Student: The target is a Bacteroidota response regulator containing a CheY-like receiver domain and an HTH DNA-binding domain.

Target sequence: MSNPIKLFIVDDHQMLIEGIKSLLQDETTIKIVGTATTAELCKQFFIAQSADVVFMDINLPDMSGIDLTKFLIEKYPNLNIIALSTFTQGTYVRKMIENGAKGYLLKNASKFEILKAIETVKSGQKYLTPEAEEALKYEINLQKKLPKITKREKEVLILIVEGLTNNQIAEKLFISIDTVDSHRKNLYSKLNVNNTAMLIGFVNENKFLDS

Starting minibinder: MFDPEYDFAFRLFLGRFPKDPELYERFREAMRKYYELYMEYRRNGGENSEEERRRLEEAWREFREVLKEA

The two are predicted to dock like this:
């Protein structure tokens, strides 16, 4: 007889955990092996126990599900993590996938989509709901459209956003004030802005320095 | 108005749907009560009084009791 897929659930909302248990109570192919309402409790479970698939809420009280995903995948590379989120933001979808998640579901998923996601990631494939997939595509396209700047220009930009003067930037980077001014002018040109206020506005509006 | 997380949680229990209208209304009310207290509790970022914690736990127990009847 084949063994059921071992599912672990991480969500700080008890009602949601119980809802998933209720939804899956008659599914003989899936066994819920544990649950956690915090990242710490989740980490403690995996010290001595295992699962095949994890439902991972992004908003946990002690650590983001994005960071917890990275932690778990680094220690348990074969673990299949499926994000479960109320909203689709392409940034969150991208970060979950980059940190090793195999799936991304919205908290509007049907029973069929939930079961399909579990089966799909267990088989070694990725599963994203259509909404999450579209959000990811949009996010990737935005990243491609962002202007490219040099490493040195980025170093200057970071210090401008921190509020340093040209003199302070020159001193910190061990370059001339004229070189700082050249980098600043190149940034204005490349980012299509006319002054420092617009430059800072561009960075914040586009999350240009966010990794 | 509409809360997607509440709606999702409600749909997760559809297989346990109560057989009669009175039990269904008790289920809906208990679920709503718990969810509202939970959202308030979470919004406070862990800075909740002992009374707030007790109310949330009591609402959870009440919800569990209704669910057992379904």
């Amino acid at each position: 007889m084949s063994n059921p897929i071992k599912l672990f659930i991480v969500d700080d909302h008890q009602m949601l955990i119980e809802g998933i248990k209720s939804l899956l109570q008659d599914e003989t192919t899936i066994k819920i092996v544990g649950t956690a309402t915090t990242a710490e409790l989740c980490k403690q479970f995996f010290i001595a126990q295992s699962a095949d698939v994890v439902f991972m809420d992004i908003n946990l009280p002690d650590m983001s599900g994005i960071d917890l995903t990275k932690f778990l995948i680094e220690k348990y590379p074969n673990l299949n993590i499926i994000a479960l989120s109320t909203f689709t933001q392409g940034t969150y979808v991208r970060k979950m996938i980059e940190n090793g998640a195999k799936g991304y579901l919205l908290k509007n998923a049907s029973k069929f989509e939930i079961l399909k996601a579990i089966e799909t990631v267990k088989s070694g494939q990725k599963y994203l709901t259509p909404e999450a997939e579209e959000a990811l595509k949009y996010e990737i396209n935005l990243q491609k459209k962002l202007p490219k700047i040099t490493k040195r220009e980025k170093e200057v930009l970071i210090l401008i956003v921190e509020g340093l003067t040209n003199n302070q930037i020159a001193e910190k980077l061990f370059i001339s004030i004229d070189t700082v001014d050249s980098h600043r002018k190149n940034l204005y040109s490349k980012l299509n802005v006319n002054n420092t206020a617009m430059l800072i506005g561009f960075v914040n509006e586009n999350k240009f320095l966010d990794s | 108005m509409f809360d997607p997380e509440y709606d999702f949680a409600f749909r997760l229990f559809l297989g346990r749907f109560p057989k009669d209208p009175e039990l269904y209304e008790r289920f809906r009310e208990a679920m709503r009560k718990y969810y509202e207290l939970y959202m308030e509790y979470r919004r406070n970022g862990g800075e909740n009084s002992e009374e707030e914690r007790r109310r949330l736990e009591e609402a959870w127990r009440e919800f569990r009791e209704v669910l057992k009847e379904a």

Tutor: Every structure and outcome here is computed rather than measured, with each effect resting on a structure prediction model's score for the interface.

Student: The first trial makes F13A and R42N in the binder. F13 lies against target E18, G19 and S22, and R42 forms a salt bridge with target D12. What happens?

Tutor: The variant is predicted to bind far more weakly than the start, and the model cannot place it reliably. Losing the ring, the charge or both could be responsible.

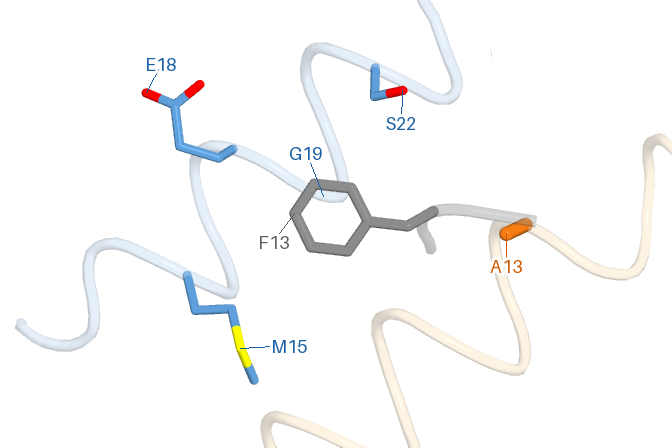
F13A beside target M15, E18, G19 and S22, with the old side chain gray, the new one orange and target residues blue. Throughout, dashed lines are the polar contacts of just the one model drawn; only those that persist from model to model count as bonds in the text.

Student: What about E5S with F8V, in the binder's first helix? E5 pairs with target K107 but sits near the like-charged D11, while F8 touches target L16, L84, K107 and N108.

Tutor: That is far inferior by the score, with no dependable pose. Valine may be too short to fill the ring's space, though the replacements cannot be separated.

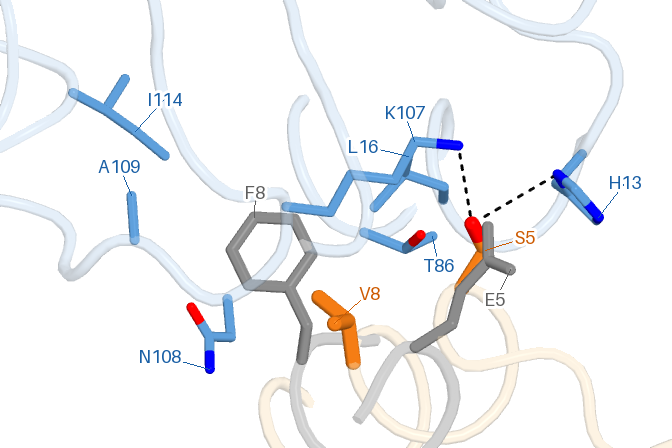
F8V and E5S with target H13, L16, T86, K107 and N108.

Student: R64M changes a third-helix residue with no consistent target contact. Does it matter?

Tutor: This design is predicted to bind more tightly and becomes the running best. M64 rests against target E18, although that contact need not be the cause of the gain.

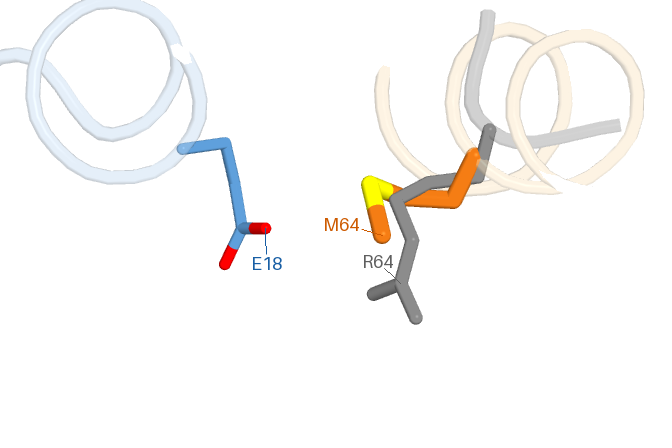
R64M beside target E18.

Student: Next come E5W and L12H. In the running best, E5 touches target H13, T86 and K107, and L12 meets target G19, I20 and L23.

Tutor: Predicted binding is much weaker, and the placement is uncertain. Polar histidine may suit that greasy patch poorly, or tryptophan may crowd position 5.

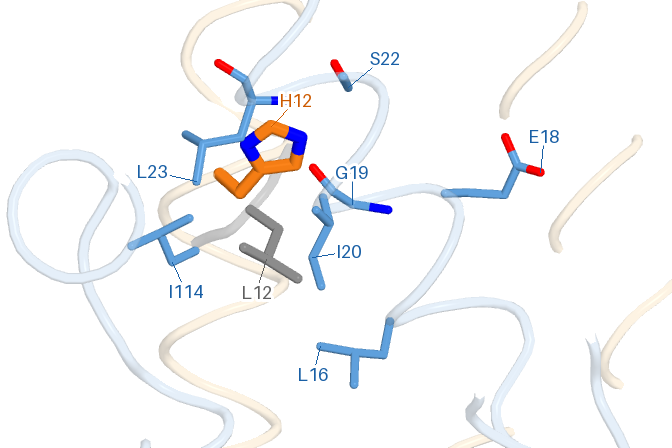
L12H with target L16, G19, I20 and L23.

Student: And F8L alone, changing the ring that sits among target L16, L84, K107 and N108?

Tutor: By the score it is far inferior, and no trustworthy complex emerges. Leucine is also hydrophobic, so this site probably needs phenylalanine's size or flat shape.

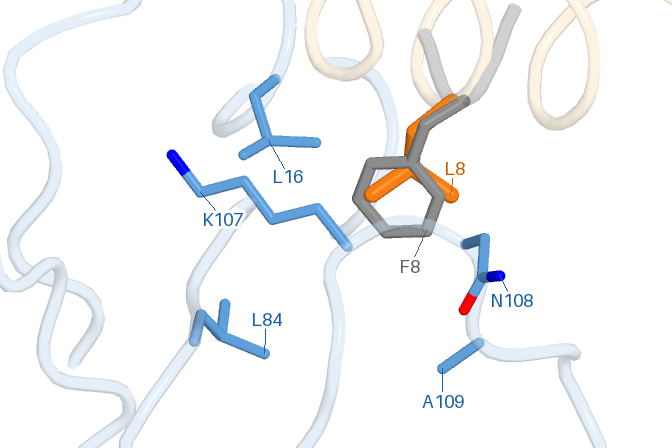
F8L with target L16, L84, K107 and N108.

Student: How does M31Y fare? M31, in the second helix, touches target M15.

Tutor: It is predicted to bind more weakly. Y31 still touches M15, and contacts even appear elsewhere, so they don't explain the loss. Flexible methionine may simply fit better.

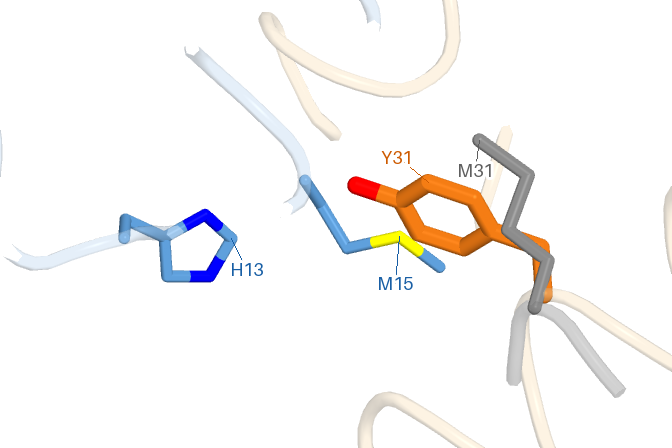
M31Y near target H13 and M15.

Student: A9F and Y34I both change binder neighbors of target M15. What is the result?

Tutor: The pair is far inferior by the score and has no reliable pose. Phenylalanine could be too bulky at 9, or isoleucine could lack a useful polar group at 34.

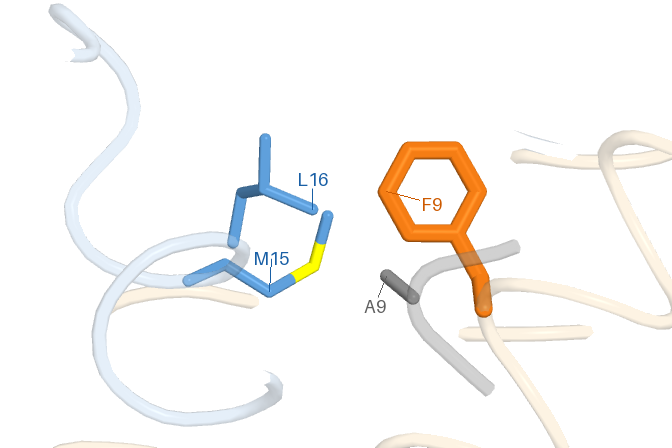
A9F beside target M15 and L16.

Student: E36R reverses a second-helix charge that makes no regular contact with the target. Any effect?

Tutor: Predicted binding is about the same, so the running best keeps E36. R36 also stays clear of the target, which probably explains the indifference.

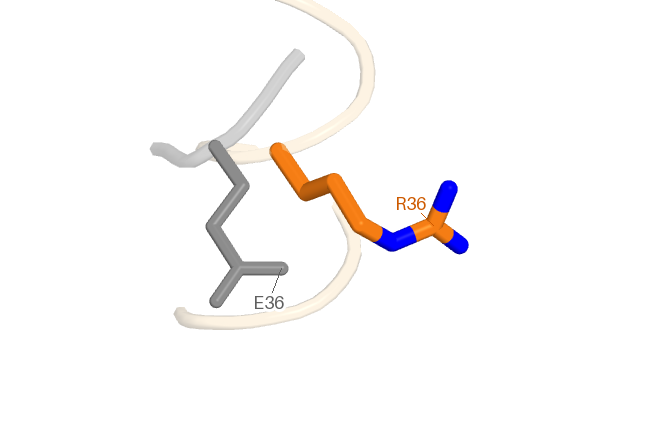
E36R, with no target residue close enough to draw.

Student: What of R11Y with L12N? R11 hydrogen-bonds to the backbone of target N108, and L12 lies on target G19, I20 and L23.

Tutor: The model predicts much weaker binding and settles on no convincing arrangement. Losing arginine's hydrogen bond could hurt, as could putting an amide on a nonpolar surface.

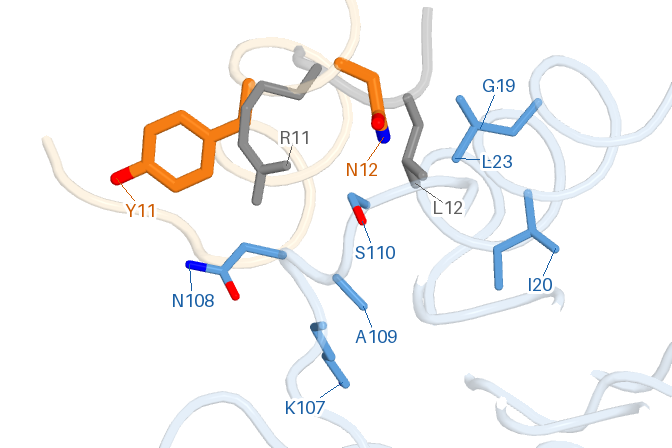
L12N and R11Y with target G19, I20, L23 and N108.

Student: Now L12T changes that same leucine, alongside W60H. W60 covers target Q14, M15 and E18.

Tutor: This is far inferior by the score, again without a credible pose. Both side chains become smaller and more polar, presumably covering less hydrophobic surface. Suspicion of changing L12 grows, but it has always had a companion replacement.

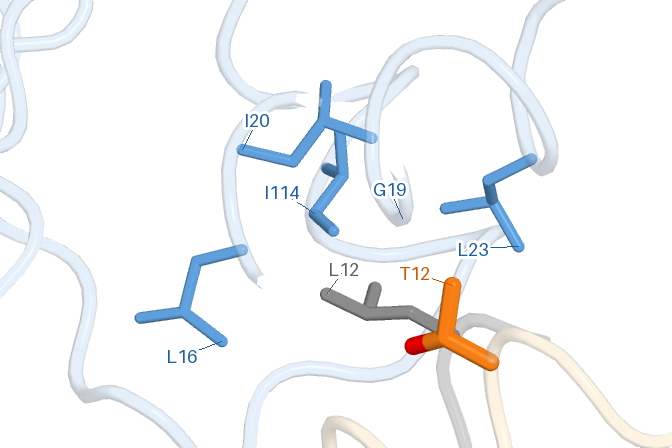
L12T laid onto the earlier design's pose, with target L16, G19, I20 and L23.

Student: What about E5L and R53A? E5 has its salt bridge to target K107, while R53, in the third helix, has no lasting target contact.

Tutor: Together they are superior by the score and give the new running best. L5 leans on K107, and binder R16 now reaches target Q25. The salt bridge appears dispensable, perhaps because leucine suits the hydrocarbon part of lysine, but R53A may contribute too.

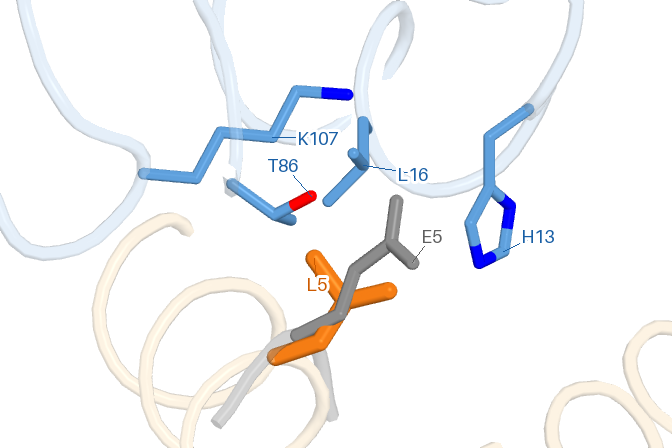
E5L with target H13, L16, T86 and K107.

Student: Y34E puts an acid where tyrosine touches target M15. How does that go?

Tutor: It is predicted to bind more tightly and is carried forward. E34 keeps the M15 contact and adds a hydrogen bond to target H13. That bond, which isoleucine's side chain could not make, plausibly accounts for the gain.

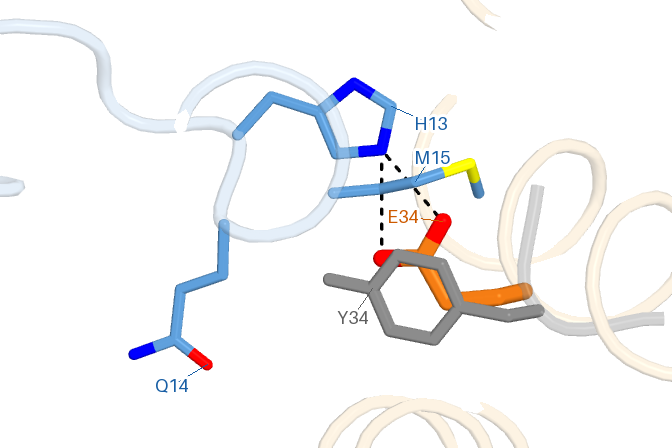
Y34E with target H13, Q14 and M15.

Student: And M64K, where methionine rests against target E18?

Tutor: The score is essentially unchanged, and M64 stays. K64 forms no steady contact, despite the nearby acid, and binder R16 loses target Q25. Neither lost contact seems essential, so touching E18 may not explain the earlier gain from R64M.

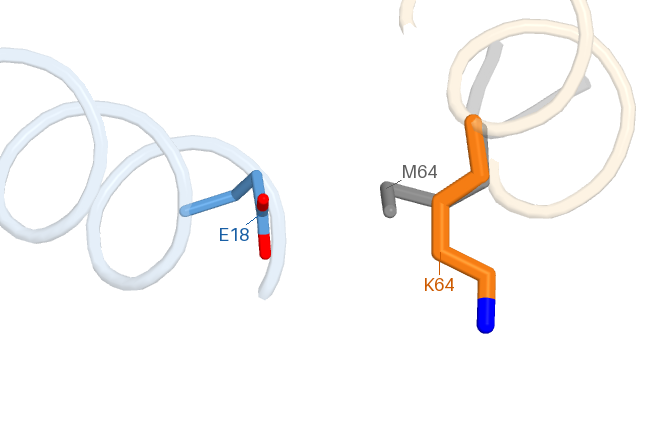
M64K beside target E18.

Student: Then R42Y with F63Y? R42 has been paired with target D12, and F63 touches target M15.

Tutor: Far weaker binding is predicted, with the binder's position left in doubt. Removing the positive charge might be costly, or the added hydroxyl at 63 might be buried without a partner.

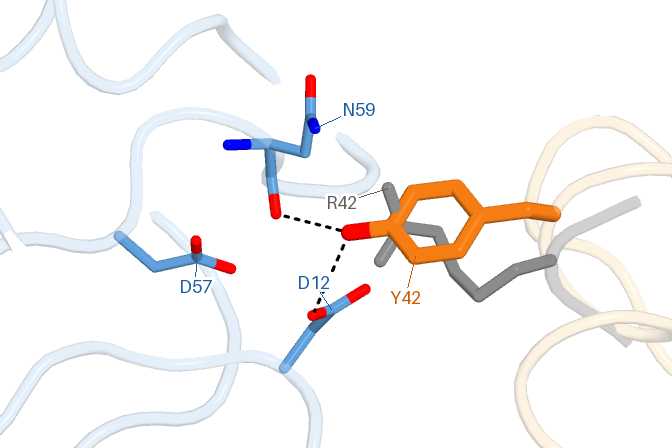
R42Y with target D12, D57 and N59.

Student: What do A9I and W60F do? A9 only grazes target M15 and L16. W60 lies across target Q14, M15 and E18 and hydrogen-bonds to Q14.

Tutor: The combination is superior by the score and becomes the running best. I9 sits firmly against M15 and L16, while F60 keeps tryptophan's neighbors without the hydrogen bond. Isoleucine may fill a gap left by alanine, but neither replacement can take sole credit.

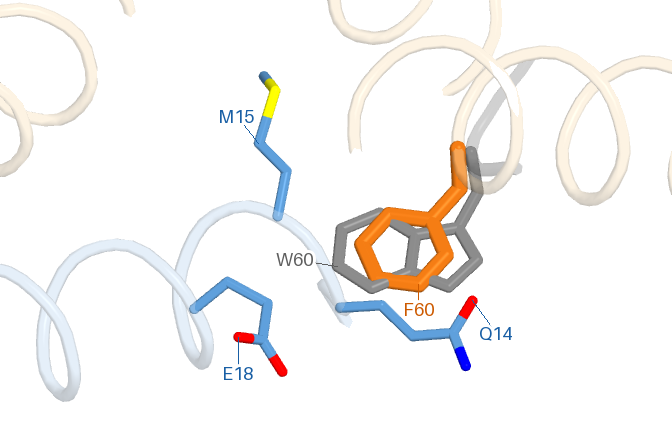
W60F with target Q14, M15 and E18.

Student: G15P and R16L fall in a binder loop. G15 has no persistent target contact, and R16 just brushes target S22 and Q25. What follows?

Tutor: Predicted binding is about level, so neither is kept. L16 of the binder meets target S22, P15 skims target S22, L23 and Q25, and binder L12 gains backbone hydrogen bonds. These extra contacts at the edge apparently add little overall.

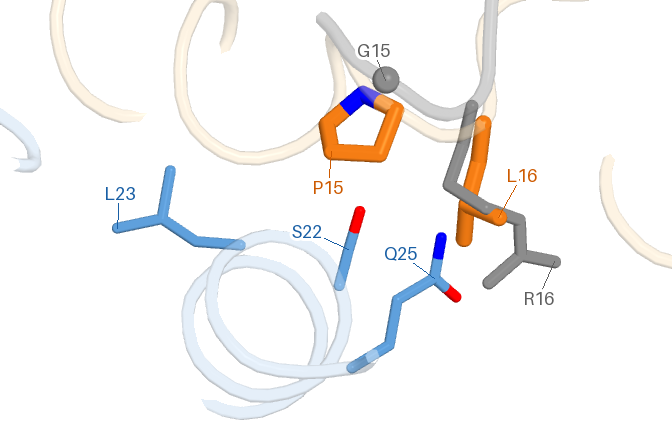
G15P and R16L with target S22, L23 and Q25.

Student: Which design is the overall best?

Tutor: The one carrying E5L, A9I, Y34E, R53A, W60F and R64M. It is predicted to bind far more tightly than the start, with a confidently modelled interface.

Final sequence: MFDPLYDFIFRLFLGRFPKDPELYERFREAMRKEYELYMEYRRNGGENSEEEARRLEEAFREFMEVLKEA

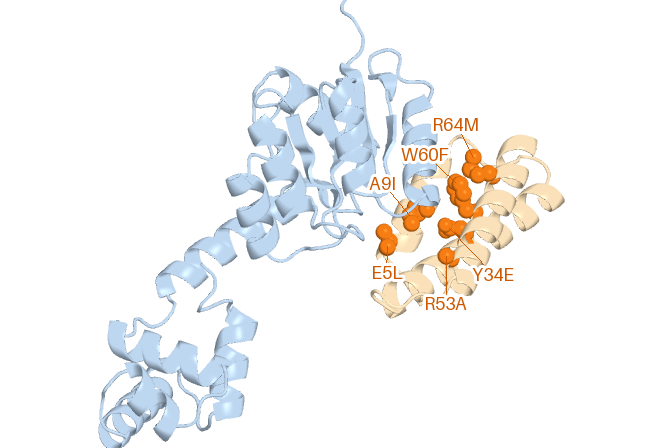
The final complex, with the target pale blue, the binder pale orange and side chains that differ from the start as orange spheres.

Student: So what does this target want from a binder?

Tutor: The predictions favor hydrophobic cover for the target helix bearing M15, L16, G19 and L23. Binder I9, F13, M31, F60 and F63 surround target M15, and binder L12 lies over G19 and L23. The clearest single preference is phenylalanine at binder position 8, between target L16 and the K107 loop, with L5 alongside.

Around that core they favor hydrogen bonds, from binder E34 to target H13, Y38 to D12, and R11 to the N108 backbone. Both designs that replace binder R42 score far lower, but each has another replacement, and its salt bridge is not among the final contacts.

They disfavor a smaller aliphatic residue at 8 and tyrosine at 31. Less certainly, since the evidence comes from paired replacements, they argue against polar residues at 12, alanine at 13, phenylalanine at 9 and histidine at 60.